# Reshaping a minibinder against DksA

The surface covered by our binder was mostly helical, with patches of leucine, isoleucine and alanine set among charged side chains, many of them arginines. It belonged to DksA, a bacterial transcription factor that binds RNA polymerase.

The target sequence: MNQRQLRSIKKLLAAQRQELLAEAERTVVRMHTAAQNFADPTDRASLESDRNATLRIRDRERKLLAKIDLALERISDGTYGVCEECGEPISVDRLRARPVTTRCINCKAEQEAEERRKGNG

The starting binder, 66 residues with three helices: QISVKKVISALDEDDYDDARLAIWFLKHYIENPEEEEASEEELEEAKRLLKRFERRFKELKKEELQ

Here is the predicted structure of the unmutated complex.
Amino acid sequence: MNQRQLRSIKKLLAAQRQELLAEAERTVVRMHTAAQNFADPTDRASLESDRNATLRIRDRERKLLAKIDLALERISDGTYGVCEECGEPISVDRLRARPVTTRCINCKAEQEAEERRKGNG
Amino acid sequence: QISVKKVISALDEDDYDDARLAIWFLKHYIENPEEEEASEEELEEAKRLLKRFERRFKELKKEELQ
Repeated sequence: MNQRQLRSIKKLLAAQRQELLAEAERTVVRMHTAAQNFADPTDRASLESDRNATLRIRDRERKLLAKIDLALERISDGTYGVCEECGEPISVDRLRARPVTTRCINCKAEQEAEERRKGNG
Repeated sequence: QISVKKVISALDEDDYDDARLAIWFLKHYIENPEEEEASEEELEEAKRLLKRFERRFKELKKEELQ
């Protein structure tokens, strides 16, 4: 991977990070406002269902944010784009589609095959 | 010289995380056509794909809220 490609992926990750942080901030504001607006039991049950769904989305976003921070750290360390399992370079096309991936397509396929043998599928 | 179609074909339109990744890639690609060395044809395809993934992502987000 050349320095131009690496810089482009770094810009993409930084933009994704900023958007996730902004969405997380809006989610906190919505939860705070919803907690202040409780009237009768029917409205409260509906609000708690929506809040639980929102918390699941926020958790998914938090996990993705952590992966983005790790990818940015690997760019800084000079270790970005190397498969953590086999040590081979991860293709640029794969990294452009999935900039937070740490496994090449072959090792990812092997991991999924092992999970199926363990009865996950 | 990256093919938008090739990159996007690696992402599952029906997966919440993949749809979000596709939208971010496409927005970045469209906003940086000189850096991506995008042809006019590739830029138009990226815009079509973006509309498709944004529509699907809205549906997927509604499903997460259920």

Every binding verdict here was computed from predicted structures, and nothing was measured. Each mutant was compared with the parent sequence, meaning the best design up to that point.

## E64R

Once E64R was introduced, the binder was predicted to hold the target far more loosely. Glu64, on the binder's third helix, had rested against target Ile57 and formed a salt bridge with target Arg60. With arginine there, no reliable bound arrangement emerged. We could only infer the cause, but a positive charge beside another would have turned attraction into repulsion. The parent sequence stayed.

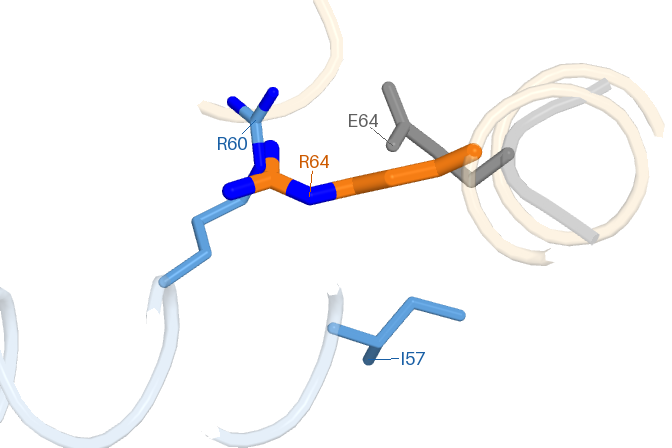
E64R laid onto the earlier design's pose, with the old side chain gray, the new one orange, and target Ile57 and Arg60 blue. Throughout, dashed lines are the polar contacts of just the one model drawn; some don't hold up in repeat predictions, and the text doesn't count them.

## L11F, D17E, H28F and E64L

Here L11F, D17E, H28F and E64L together kept predicted binding about steady. Both phenylalanines retained their predecessors' partners. The binder's Glu17 left target Arg60 for target Lys67 and Leu64, while the binder's own Leu64 lay against target Ile57 and Arg60, with a backbone hydrogen bond to target Arg56. Both salt bridges to Arg60 thus vanished at no evident net cost, though gains elsewhere may have compensated. The mutant was not kept.

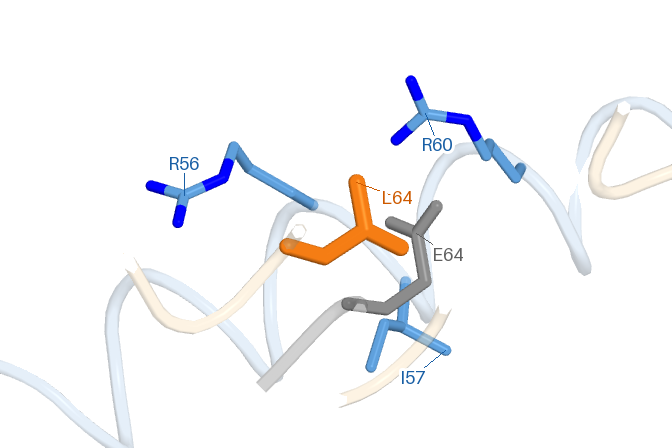
E64L beside target Arg56, Ile57 and Arg60.

## H28R

Against the parent sequence, H28R likely lost on predicted binding. His28, on the binder's second helix, had leaned on target Leu12, and the mutant could not be placed on the target with confidence. A flexible, charged side chain was plausibly a poor substitute for a ring on that leucine, especially with target Lys11 and Arg96 nearby.

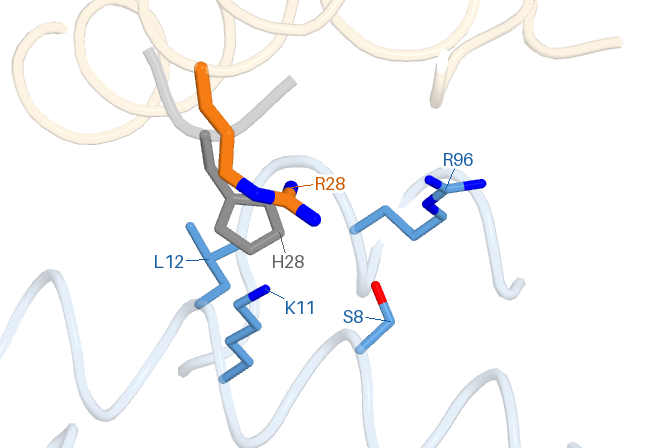
H28R among target Ser8, Lys11, Leu12 and Arg96.

## I2V

Taken alone, the I2V mutant may well have bound as tightly as the parent sequence, by prediction. The binder's Ile2, in a loop, had only grazed target Val92, Asp93 and Arg96, and valine still brushed the last two. There was apparently little packing to lose, and isoleucine stayed.

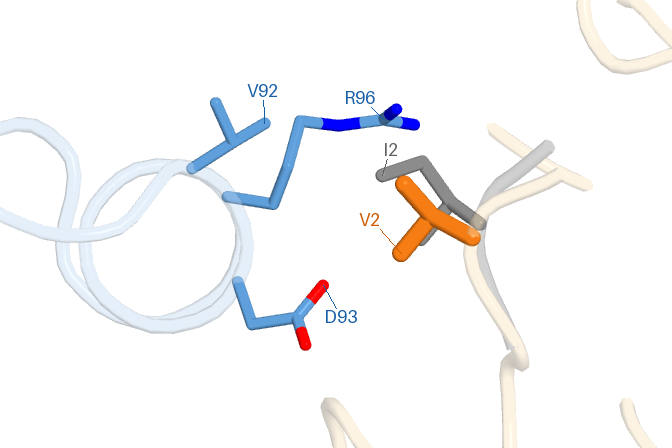
I2V near target Val92, Asp93 and Arg96.

## S3N, K6R, D17E and H28F

Engineered into the parent sequence, S3N, K6R, D17E and H28F roughly preserved modelled binding. Binder position 3 had no lasting partner before or after, and Arg6 maintained the salt bridge to target Asp93. The binder's Glu17 again traded target Arg60 for Lys67, and its Phe28 lay against target Lys11 and Leu12. These largely like-for-like replacements were not carried forward.

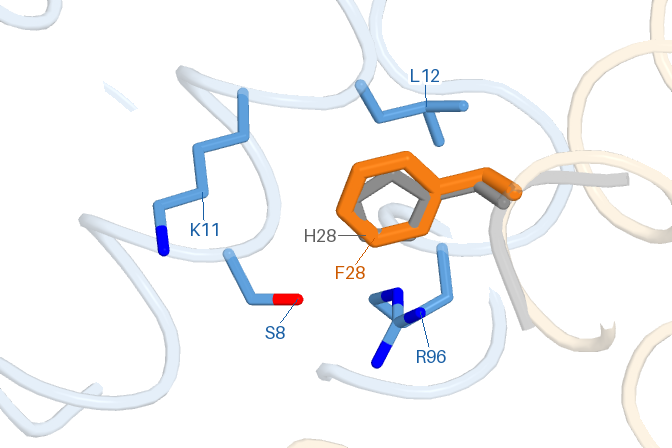
H28F with target Ser8, Lys11, Leu12 and Arg96.

## V7I

For the V7I mutant, the computed strength of binding persisted, more or less. On the binder's first helix, isoleucine covered target Arg96 and Ala97 just as valine had. The extra carbon found no new partner, and the parent sequence stood.

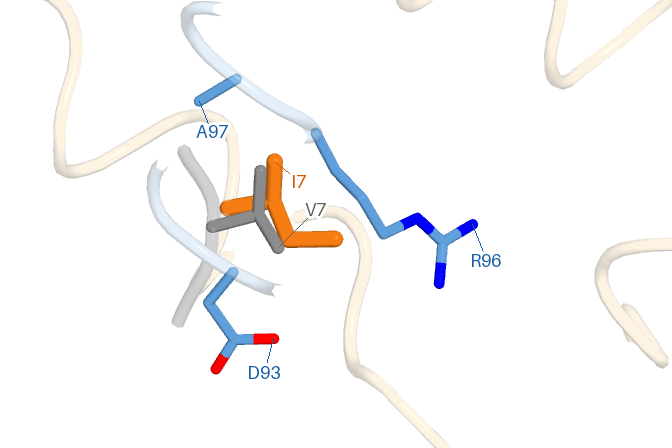
V7I next to target Asp93, Arg96 and Ala97.

## A10Y

Once A10Y was introduced, the binder was predicted to grip the target far more tightly. Ala10, also on the binder's first helix, had offered only a backbone hydrogen bond to target Arg98. Tyrosine kept that bond and laid its side chain against target Asp93, Arg94 and Ile105.

Even charged residues have carbon stretches on which a ring can rest, so the gain probably came from covering surface that alanine could not reach. This mutant became the parent sequence.

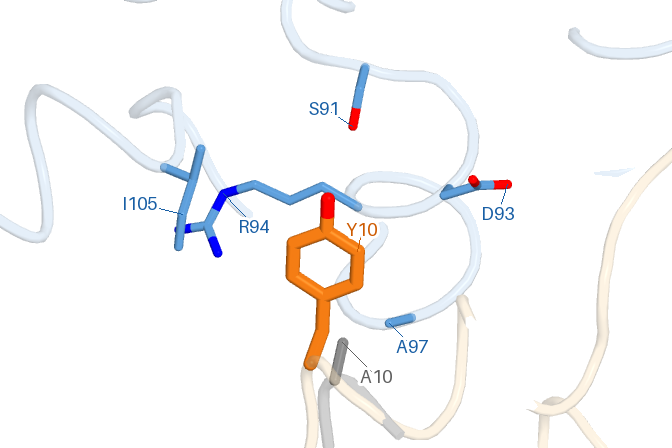
A10Y among target Ser91, Asp93, Arg94, Ala97 and Ile105.

## I2Y, W24L, F25M and E36D

Here I2Y, W24L, F25M and E36D lowered predicted binding. The binder's Trp24 had spanned target Gln16, Glu19, Leu20 and Leu64, with a hydrogen bond to Glu19. Leucine lost that bond and both target leucines. Around target Arg96, the binder's Met25 made only glancing contact where phenylalanine had packed, although Tyr2 gained a contact and Asp36 kept the salt bridge. Lost aromatic surface at 24 and 25 was a reasonable explanation, but no replacement was isolated.

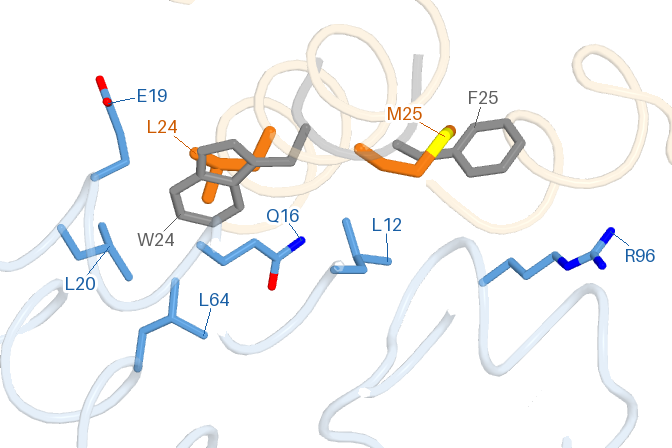
W24L and F25M with target Leu12, Gln16, Glu19, Leu20, Leu64 and Arg96.

## V7F, L21F, W24Y and F25N

Against the parent sequence, V7F, L21F, W24Y and F25N likely came off worse in modelled binding. The binder's Phe21 reached a broad patch, including target Leu12, Leu13, Leu64 and Val100, but the whole binder shifted. Its Tyr24 moved to target Leu12, Ala15 and Gln16, its Phe7 retained only target Ala97, and its Asn25 swapped packing for a hydrogen bond to the backbone of target Arg96.

Binder Tyr10 and Leu11 also lost contacts with target Arg98. Filling one site may have pulled the binder away from others.

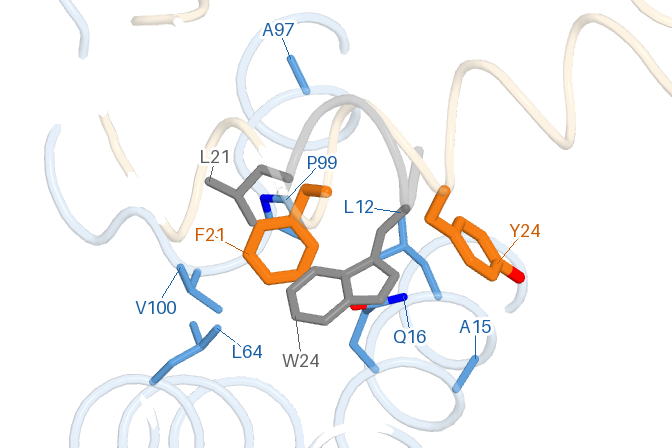
L21F and W24Y with target Leu12, Ala15, Gln16, Leu64, Ala97, Pro99 and Val100.

## F25W

Taken alone, the F25W mutant may well have bound less tightly than the parent sequence, according to the prediction. Tryptophan kept the contact with target Arg96 and added target Leu12. However, the binder's Trp24 lost its hydrogen bond to target Glu19, and its Glu36 and Glu37 lost salt bridges to target Arg96 and Arg4. In this background, the larger ring seemed to unsettle surrounding polar contacts.

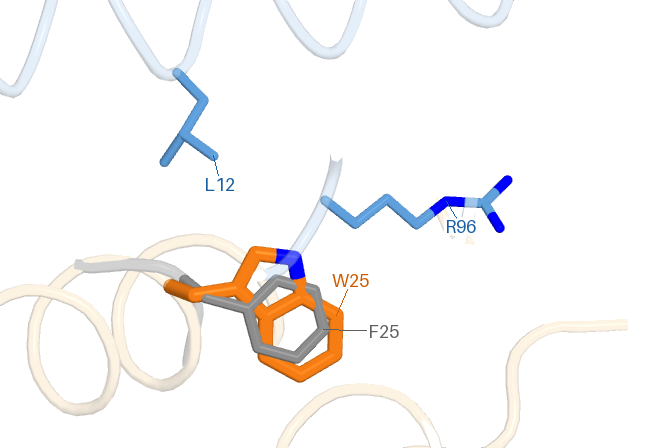
F25W beside target Leu12 and Arg96.

## E64L

Engineered into the parent sequence, E64L left expected binding about the same. Leucine still touched target Ile57 but gave up the salt bridge to target Arg60 and a backbone hydrogen bond to target Arg56. This suggested that the trouble with E64R had been the added positive charge more than the missing acid. The parent sequence was unchanged.

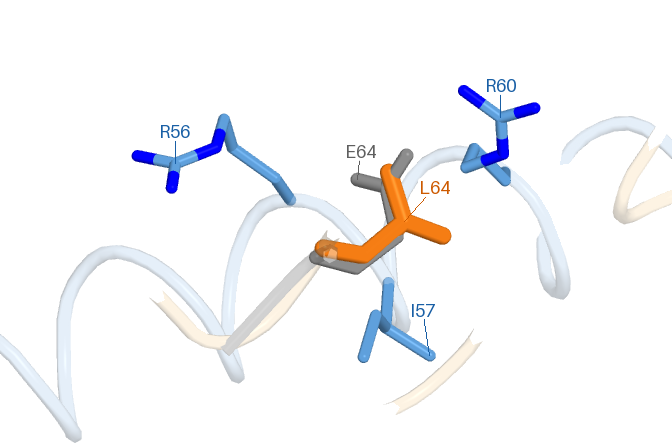
E64L with target Arg56, Ile57 and Arg60.

## R20H

For the R20H mutant, predicted binding strength held roughly level. The binder's Arg20 had formed salt bridges with target Glu23 and Glu61, whereas histidine merely skimmed target Glu19. Those bridges were perhaps worth little, as often happens when water competes for the charges. Arginine stayed.

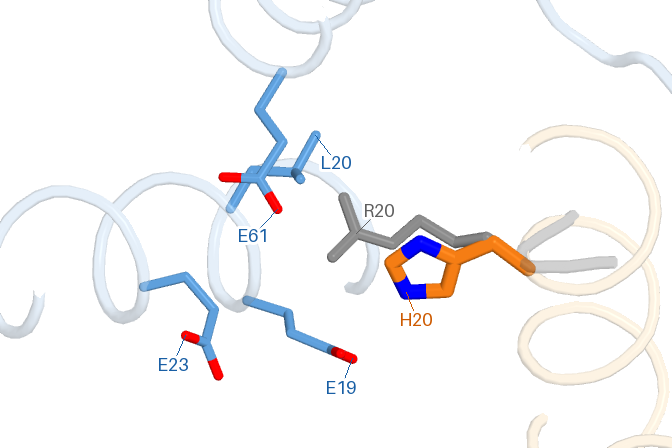
R20H near target Glu19, Leu20, Glu23 and Glu61.

## D18M

Once D18M was introduced, the binder was expected to hold the target far more loosely. Asp18, on the binder's second helix, had paired with target Arg98, and the mutant yielded no trustworthy placement. Methionine could not answer the arginine's charge. Since binder Tyr10 and Leu11 also met that arginine, the salt bridge plausibly anchored a whole cluster of contacts.

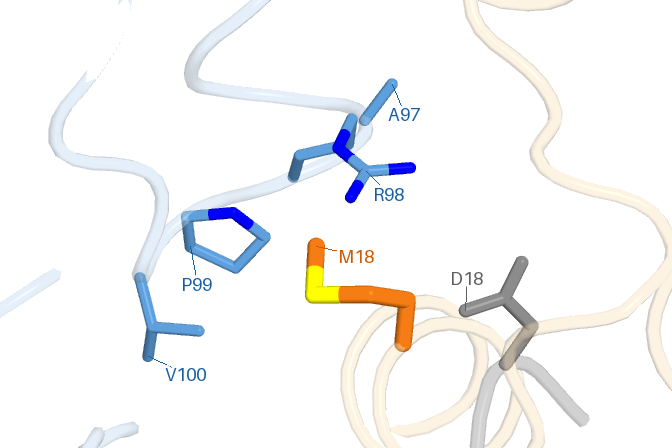
D18M beside target Ala97, Arg98, Pro99 and Val100.

## L21N

Here L21N raised predicted binding. On the binder's second helix, leucine and asparagine alike made only faint contact with target Gln16, Ala97, Arg98 and Pro99. A salt bridge appeared between binder Arg20 and target Glu19, but the contacts did not really explain the gain. A small polar side chain may simply have suited this loosely packed spot. Asn21 joined Tyr10 in the parent sequence.

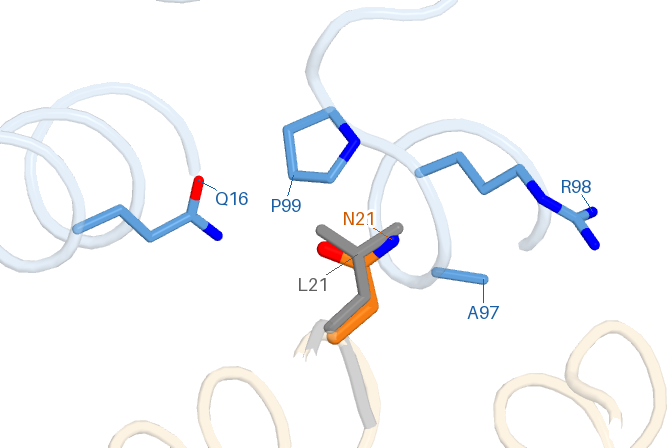
L21N with target Gln16, Ala97, Arg98 and Pro99.

## I2P, F25W, E35D and E64L

Against the parent sequence, I2P, F25W, E35D and E64L likely won on computed binding. The binder's Pro2 and Trp25 still rested on target Arg96, its Asp35 kept the salt bridge to target Lys11, and its Leu64 stayed on target Ile57. Position 35 gave up a backbone hydrogen bond to target Arg4, and position 64 its bridge to target Arg60.

These contacts offered no clear reason for the improvement. In the previous background F25W alone had hurt and E64L had been neutral, so context probably mattered, and no single replacement could take the credit. All four were carried forward.

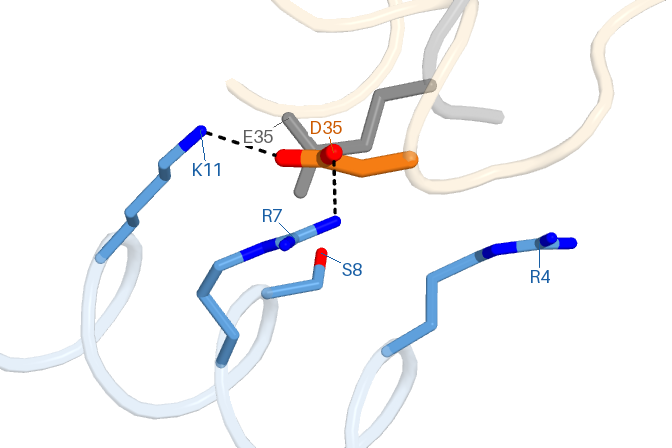
E35D near target Arg4, Arg7, Ser8 and Lys11.

## D18A, W24Y, E37V and L65Y

Taken as a set, D18A, W24Y, E37V and L65Y may well have left binding far weaker than in the parent sequence, as modelled. The binder's Ala18 and Val37 forfeited the salt bridges to target Arg98 and Arg4. Its Tyr24 lost target Leu64 and the hydrogen bond to target Glu19, and its Tyr65 lost target Ile57. The result echoed D18M, although the damage could have been shared.

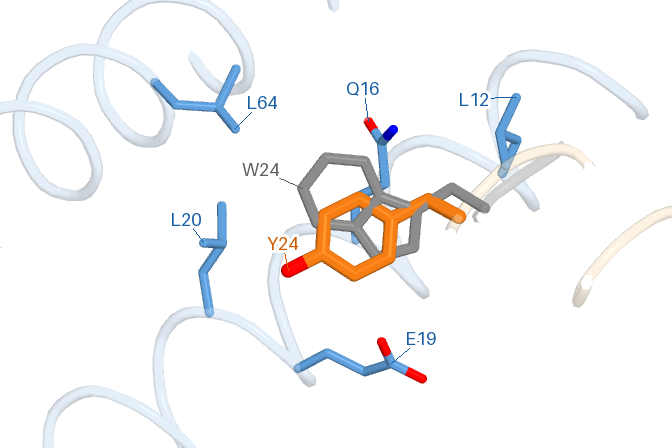
W24Y among target Leu12, Gln16, Glu19, Leu20 and Leu64.

## L11V

Engineered into the parent sequence, L11V loosened predicted binding. From the loop after the binder's first helix, Leu11 had nestled against target Ala97 and Arg98, whereas valine scarcely reached Ala97. Binder Tyr10 also slipped off that alanine, and binder Glu36 lost its bridge to target Arg96. Valine was evidently too short, despite being hydrophobic.

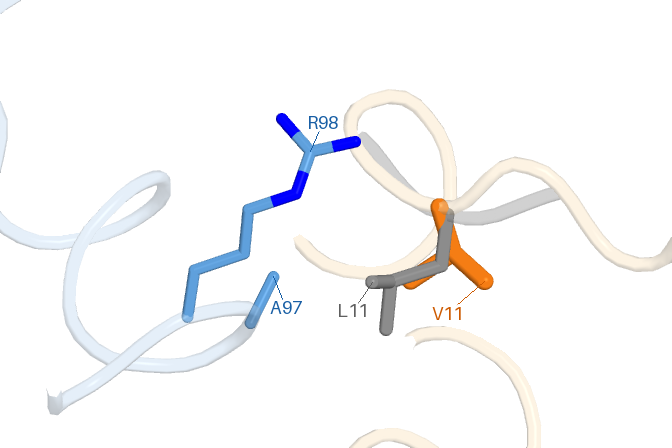
L11V beside target Ala97 and Arg98.

## Y16P, R20Q, H28F and E42Q

For the mutant carrying Y16P, R20Q, H28F and E42Q, the computed strength of binding shrank. The binder's Phe28 kept histidine's packing but could not reproduce its hydrogen bonds to target Ser8. Its Gln20 lost the bridge to target Glu61, and neither Pro16 nor Gln42 had a stable partner. Proline may also have strained the second helix. Because H28F and the loss of Arg20 had been tolerated in earlier mutants, the blame remained uncertain.

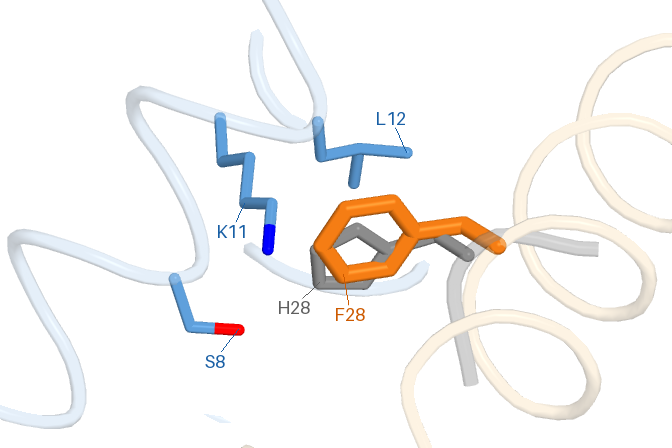
H28F against target Ser8, Lys11 and Leu12.

## I2P, A10Y, L21N, F25W, E35D and E64L together

The best design overall carried these six replacements. Its interface was modelled with confidence, and its predicted binding was far better than that of the starting binder.

The final sequence: QPSVKKVISYLDEDDYDDARNAIWWLKHYIENPEDEEASEEELEEAKRLLKRFERRFKELKKELLQ

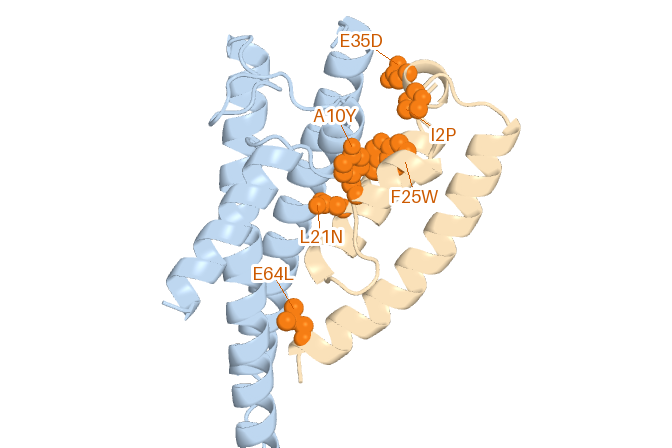
The whole final complex, with the target pale blue, the binder pale orange, and side chains that differ from the start as orange spheres.

## What DksA wanted from a binder

The predictions favored, above all, a close fit around the target stretch from Asp93 to Arg98. On the binder, that meant a tyrosine at 10 to cover the surface, a leucine's reach at 11, and an aspartate at 18 to pair with target Arg98. Single replacements supported each of these, as well as asparagine over leucine at 21.

With less certainty, they favored tryptophan at binder position 24, which combined packing with a hydrogen bond, and an aromatic ring at 25, whose best size seemed to depend on context. The best design also kept histidine at 28 and an acidic loop at 35 to 37, facing target Lys11, Arg96 and Arg4. Binder position 64 accepted either glutamate or leucine.

The predictions argued against arginine at binder positions 28 and 64, where the target was already positive, and against removing the acid at 18 or shortening the side chain at 11. Smaller residues at 24, added bulk at 7 and 21 together, and proline in the second helix appeared only in losing combinations, so they remained suspects.